Researcher: The surface this minibinder covers spans helix, strands and loops of a predicted SnoaL-like aldol condensation-catalyzing enzyme from Actinomycetes.

The target is: MSTPDTATDTATENTALVTEFYTRAFNEGEPEAAARVALGDTYIQHNPGAPDGAEAFIGYVHHMRGRFPELQLQVKRTVASGDLVVTHSRFHLTPGDRGLAAADIWRVRDGRIVEHWDVIQEVPEQAANSNTMF

The starting binder, our first reference, is: MLNKETASRGVRALISKVDEVVDRGVNKDNAYIVAFYQDFLLFYLKQIDKRGLLTDSMKEEVRKALRKWRRKIKPENIDEERYQALVEIVR

A model of the two together, with the target as the first chain:
């Protein structure tokens, strides 16, 4: 072995950081602990329905889990390059629902998540193909 | 940054998300989507309220939306607890 791949190691580390953060917060109901470990001093939020910052993120997770106690997040795939991680996920809000599709983009700097974007779409009842959104 | 103008745009954006589903017709299969965006709106209202940014004008916009949703959604598809939580915060 003559060449470590620092870019690949970083992408792997960032993917693990993001996946653990997302799952711990939403599925395990531990957004404070997840934020303490994984969020940077700043957390810039680009979702137009949410404010910046870890406090808002923590509050949102608690709010949503309180309103949807059966909420489950399933990360279906990830892509990482440079300081970005993309997660493609399904949220189930109630048992048996079709759920929501989410694509999230996370920026990681110095081992901390510092910026977030998302697109969220209803999983429709009818589709032009048989492949699902996942 | 977050101020009264951007908060107003956020409130309108979330009302529009609920309206998109309501305008298509709410049924047992999509009612959970309405509930999701109503909860997003409730959370956002709480965030801007604690920052002193929730104005009477924004409250009136939400009240108008609530009246529309009450008229357009069949009672069996209204999550009454979520609806009343929104009524309370914009009382």
């Amino acid at each position: 072995m003559s060449t470590p791949d620092t870019a690949t190691d970083t992408a792997t580390e960032n993917t693990a950081l993001v996946t653990e953060f997302y799952t711990r917060a939403f599925n395990e109901g531990e957004p404070e602990a997840a934020a303490r470990v994984a969020l940077g001093d700043t957390y810039i939020q680009h979702n137009p329905g949410a404010p910046d910052g870890a406090e808002a993120f923590i509050g949102y997770v608690h709010h949503m889990r309180g309103r949807f106690p059966e909420l489950q997040l399933q990360v279906k795939r990830t892509v990482a390059s440079g300081d970005l991680v993309v997660t493609h996920s399904r949220f189930h809000l109630t048992p048996g629902d079709r759920g929501l599709a989410a694509a999230d983009i996370w920026r990681v700097r110095d081992g901390r998540i510092v910026e977030h974007w998302d697109v969220i779409q209803e999983v429709p009842e009818q589709a032009a193909n048989s492949n699902t959104m996942f | 940054m977050l101020n009264k103008e951007t908060a107003s745009r956020g409130v309108r954006a979330l009302i529009s998300k609920v309206d998109e589903v309501v305008d298509r017709g709410v049924n047992k299969d999509n009612a959970y989507i309405v509930a999701f965006y109503q909860d997003f709106l409730l959370f956002y209202l709480k965030q801007i309220d604690k920052r002193g940014l929730l104005t009477d004008s924004m409250k009136e916009e939400v009240r108008k939306a609530l009246r529309k949703w009450r008229r357009k959604i069949k009672p069996e598809n209204i999550d009454e607890e979520r609806y009343q939580a929104l009524v309370e915060i914009v009382r």

Modeller: All the structures and outcomes here are computed, with each design judged at its modelled interface and nothing measured.

Researcher: Is the binder's Asp39Ala mutant stronger or weaker than the reference?

Modeller: Weaker, in prediction. Asp39, on the binder's second helix, forms a salt bridge with target Arg67 and a backbone hydrogen bond to target His63. The mutant has no reliable placement, so the bridge may help position this binder.

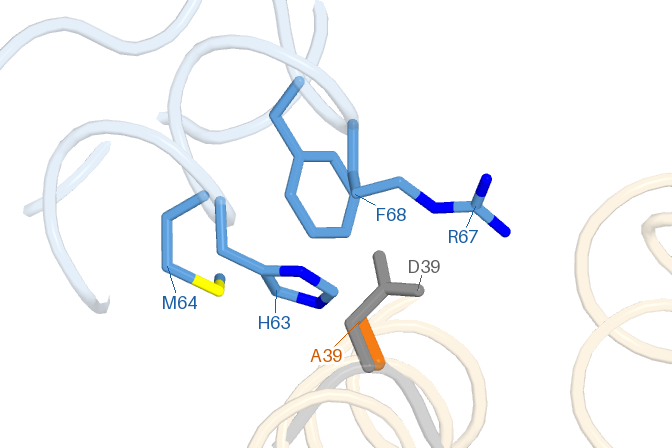
Asp39Ala overlaid on the reference pose, with the old side chain gray, the new orange, and target His63, Met64, Arg67 and Phe68 blue. Dashes in these pictures mark polar contacts in a single prediction; the discussion ignores those that don't recur across predictions.

Researcher: Up, down or flat: binding after Gln47Phe?

Modeller: Predicted to go far up. On the same helix, glutamine touches only target Pro51, while phenylalanine also reaches Glu55 and Ala56. Its broad ring probably buries more of this patch. This becomes the reference.

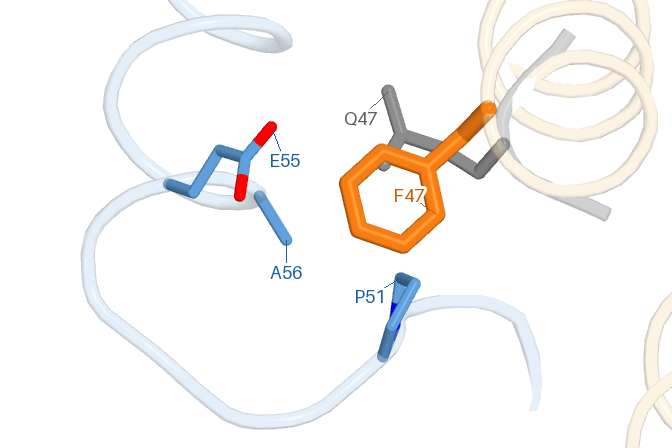
Gln47Phe beside target Pro51, Glu55 and Ala56.

Researcher: Does Tyr37Leu bind less or more avidly?

Modeller: Far less avidly, as modelled. Binder Tyr37 only grazes target Ile120, and leucine makes no lasting contact. The salt bridge from binder Lys50 to target Glu55 also goes. The ring might support the binder's own fold.

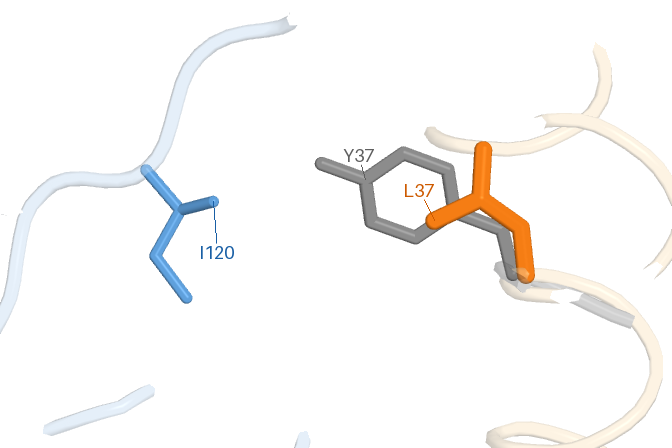
Tyr37Leu near target Ile120.

Researcher: Is Arg82Leu, in the fourth helix, stronger or weaker?

Modeller: Neither, with predicted binding about on par. Leucine removes a like charge beside target Arg67, but gives up a hydrogen bond to that residue's backbone and contact with target Phe68. These effects may cancel, and the reference stays.

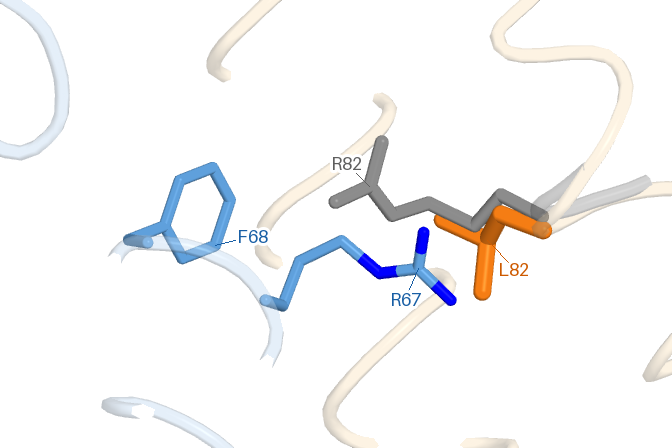
Arg82Leu with target Arg67 and Phe68.

Researcher: Where does binding go with Ile33Val, Leu42Phe, Tyr44His and Arg82Leu together?

Modeller: It is predicted to stay flat. Binder Val33 loses target Leu100, Phe42 keeps target His63, and His44 and Leu82 make only light contact. New contacts elsewhere, including binder Leu2 against target Pro51, may compensate. The set is not kept.

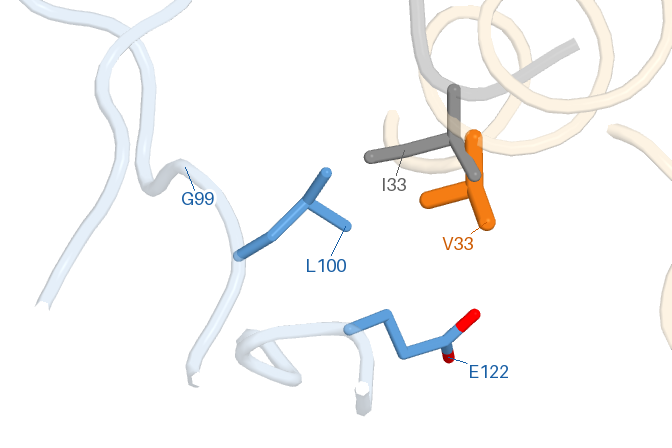
Ile33Val with target Gly99, Leu100 and Glu122.

Researcher: Is Phe47Leu a less or more avid binder?

Modeller: Much less avid, by prediction. Leucine keeps target Pro51 but misses Glu55 and Ala56, and binder Lys50 loses its salt bridge. Being hydrophobic seems insufficient here.

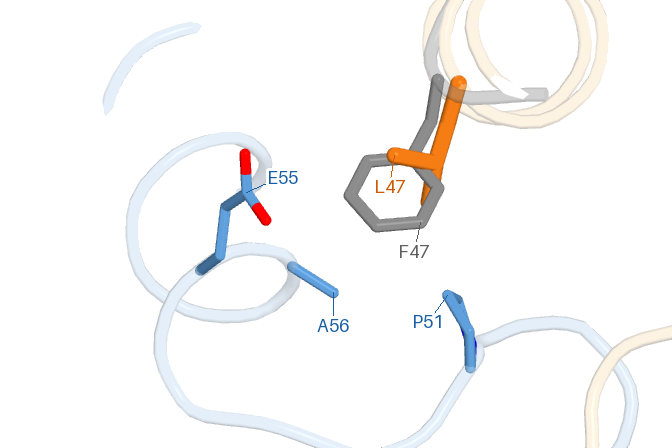
Phe47Leu beside target Pro51, Glu55 and Ala56.

Researcher: Stronger or weaker with Ala35Leu, Phe40Trp, Phe43Ala and Tyr44Arg?

Modeller: Far weaker, as computed. Binder Trp40 gains a hydrogen bond to the backbone of target Gly49. However, binder Phe43 lies across target Ala56, Gly59, Tyr60 and His63, and alanine retains only His63. That loss is a plausible cause, though the edits cannot be separated.

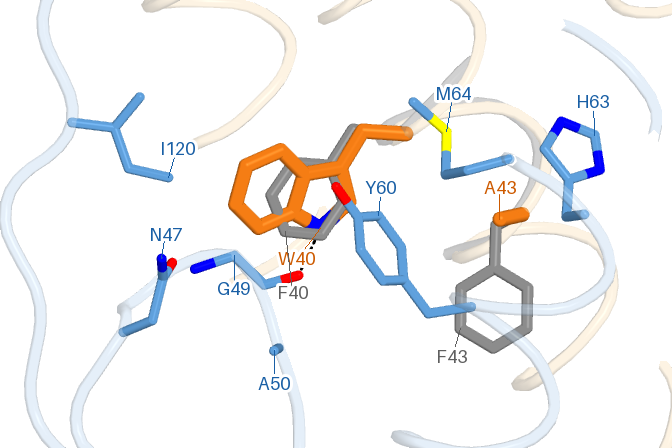
Phe40Trp and Phe43Ala among target residues including Gly49, Tyr60, His63 and Ile120.

Researcher: Up, down or flat after Phe47Ile?

Modeller: Sharply down in predicted binding. Like leucine, isoleucine touches only target Pro51, and binder Lys50 again loses its bridge. Neither branched side chain appears to match the ring's reach.

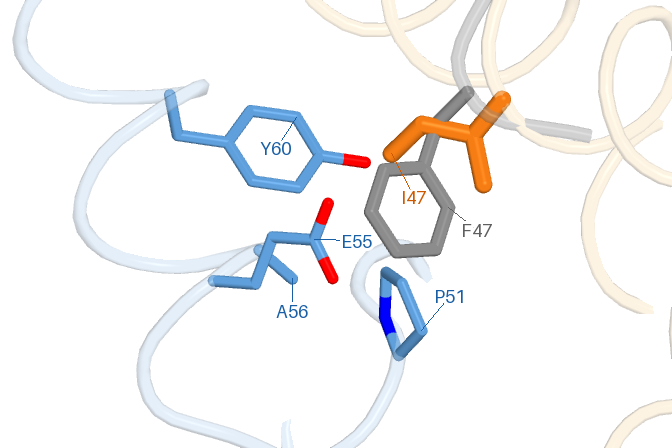
Phe47Ile with target Pro51, Glu55, Ala56 and Tyr60.

Researcher: Would Tyr37Asn bind less or more avidly?

Modeller: Far less avidly is the prediction. The faint contact with target Ile120 disappears, which hardly explains so large a drop. Both a polar and a nonpolar replacement fare badly, suggesting that tyrosine's size or shape matters.

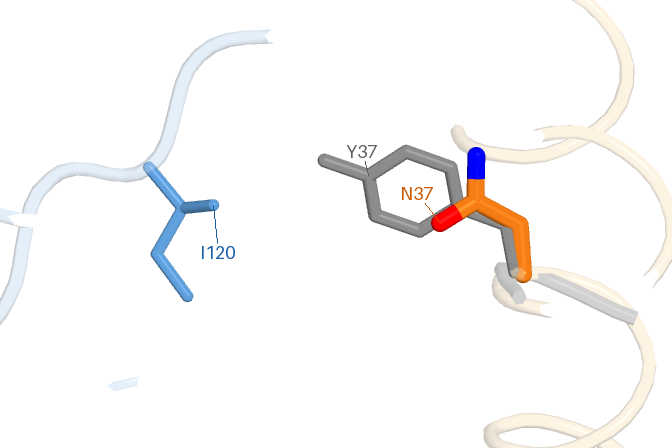
Tyr37Asn near target Ile120.

Researcher: Is Phe43Asp stronger or weaker than the reference?

Modeller: Much weaker, as modelled. Aspartate still meets target Tyr60 and His63 but leaves Ala56 and Gly59. It probably pays for both lost packing and a partly buried charge against the target's helix.

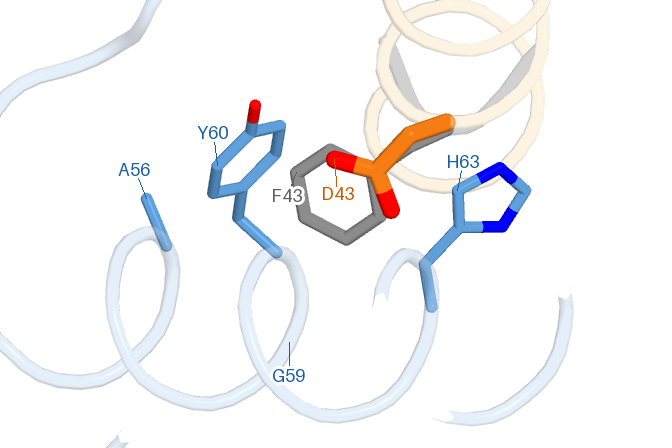
Phe43Asp against target Ala56, Gly59, Tyr60 and His63.

Researcher: Which way does binding move with Asp39Ala on the present reference?

Modeller: Up, in prediction. Alanine loses the salt bridge to target Arg67 but keeps the backbone hydrogen bond to His63 and the packing against Met64 and Arg67. Binder Asp79 now pairs with that arginine. Only Phe47 distinguishes this binder from the earlier Asp39Ala mutant, so its ring may anchor the helix well enough to make the old bridge dispensable. This becomes the reference.

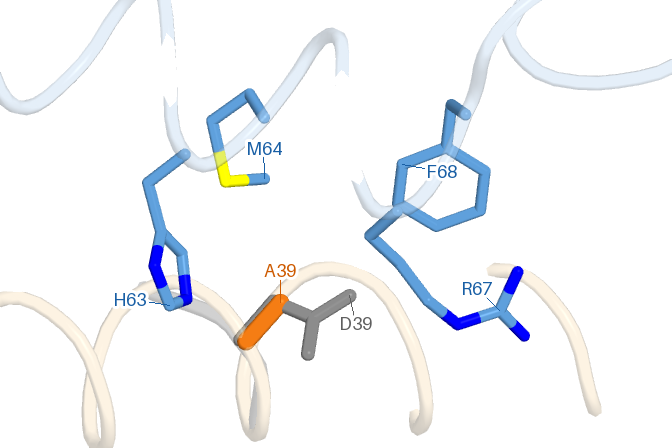
Asp39Ala with target His63, Met64, Arg67 and Phe68.

Researcher: Does combining Ile33Val, Phe40Asn, Tyr44His and Arg82Leu make binding less or more avid?

Modeller: More avid, as computed. Binder Asn40 gives up packing against target Gly49 and Ala50 but hydrogen-bonds to target Tyr60. Binder Val33 keeps its partners, His44 loosens, and Leu82 removes a positive charge beside target Arg67. Binder Phe36 also gains target Ile120 while losing Phe68. No edit can take sole credit, and all four enter the reference.

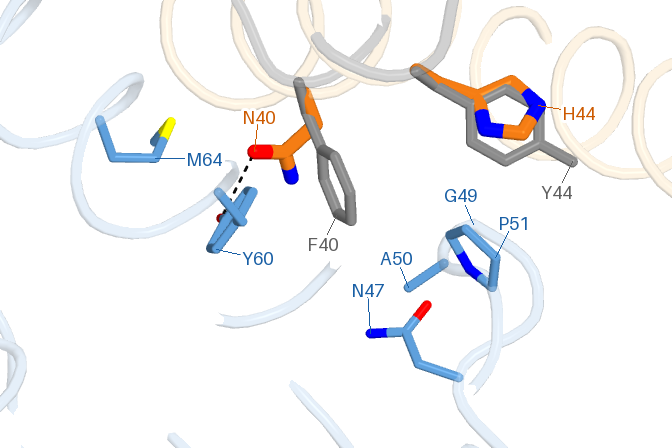
Phe40Asn and Tyr44His near target residues including Gly49, Ala50, Pro51 and Tyr60.

Researcher: Stronger or weaker with Arg24His, Val33Lys, Phe36Ile and Ala39Gln?

Modeller: Predicted to be far weaker. Binder Arg24's salt bridge with target Glu122 vanishes, Ile36 lacks the ring's contacts with target Phe91, Leu93, Leu100 and Ile120, and the binder sits differently. Either loss could contribute, as could the other edits.

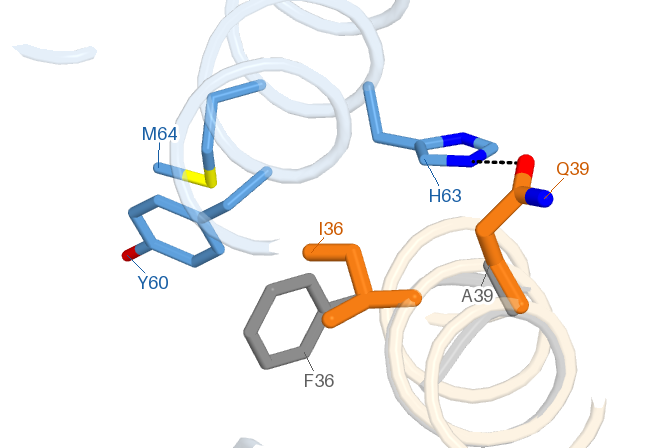
Phe36Ile and Ala39Gln, with the reference overlaid on the new pose, beside target Tyr60, His63 and Met64.

Researcher: Up, down or flat after Asn40Arg?

Modeller: Flat, by prediction. Arginine loses the hydrogen bond to target Tyr60 but rests against both Tyr60 and Met64, perhaps an even trade. The binder keeps Asn40.

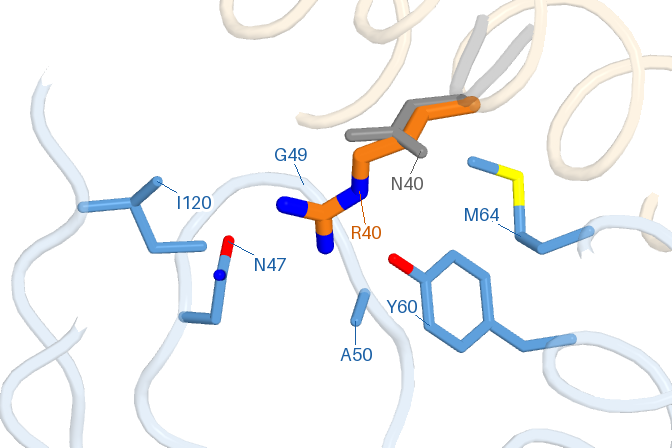
Asn40Arg among target residues including Tyr60 and Met64.

Researcher: Does a mutant with Leu2Trp, Phe36Arg, Phe43Val and Lys46Leu bind less or more avidly?

Modeller: Far less avidly, as modelled. Binder Arg36 hydrogen-bonds to target Tyr60 but brings charge among the target's nonpolar Met64, Leu93, Leu100 and Ile120. Binder Val43 loses target Ala56 and Gly59. Together these probably outweigh any relief from removing binder Lys46's charge near target Arg67.

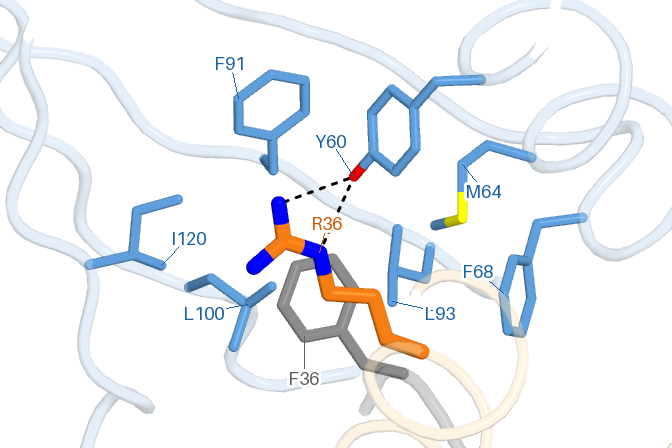
Phe36Arg among target residues including Tyr60, Met64, Leu93, Leu100 and Ile120.

Researcher: Is His44Thr stronger or weaker?

Modeller: Neither, with about the same expected binding. Histidine only brushes target Gly49 and Pro51, while threonine hydrogen-bonds to the Gly49 backbone. That bond may merely replace one to water. The reference stands.

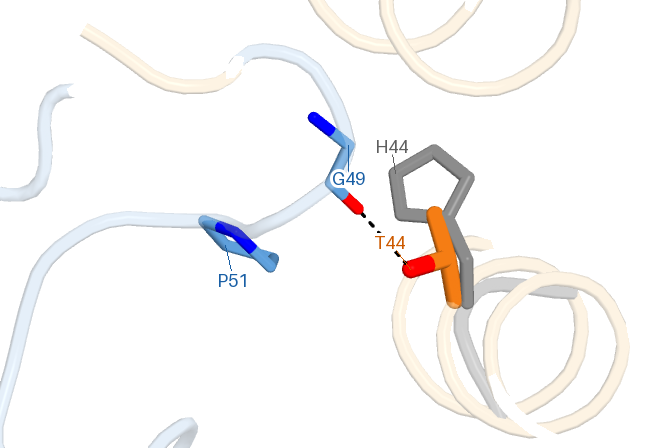
His44Thr beside target Gly49 and Pro51.

Researcher: Which design ranks best overall?

Modeller: The one carrying Ile33Val, Asp39Ala, Phe40Asn, Tyr44His, Gln47Phe and Arg82Leu. It is predicted to bind far better than the start, and its interface is modelled with confidence.

Its sequence is: MLNKETASRGVRALISKVDEVVDRGVNKDNAYVVAFYQANLLFHLKFIDKRGLLTDSMKEEVRKALRKWRRKIKPENIDEELYQALVEIVR

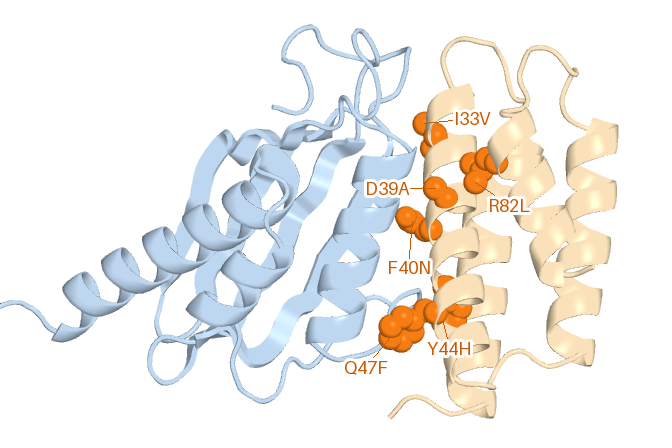
The whole final complex, with the target pale blue, the binder pale orange and side chains that differ from the start as orange spheres.

Researcher: What does this target want from a binder?

Modeller: The predictions favor aromatic rings along the binder's second helix. Phe47 covers target Pro51, Glu55 and Ala56, and Phe43 lies against the target's helix around Gly59 and Tyr60. Binder Tyr37 matters despite scant contact. Binder Phe36 fills the nonpolar patch around target Leu100 and Arg24 pairs with target Glu122, though the evidence for both comes from combined edits.

With Phe47 present, the predictions prefer alanine to aspartate at binder position 39. There is more freedom at binder positions 40 (asparagine or arginine), 44 (histidine or threonine) and 82 (arginine or leucine). They argue against smaller side chains at binder positions 37, 43 and 47, and against charge at 43 and probably 36.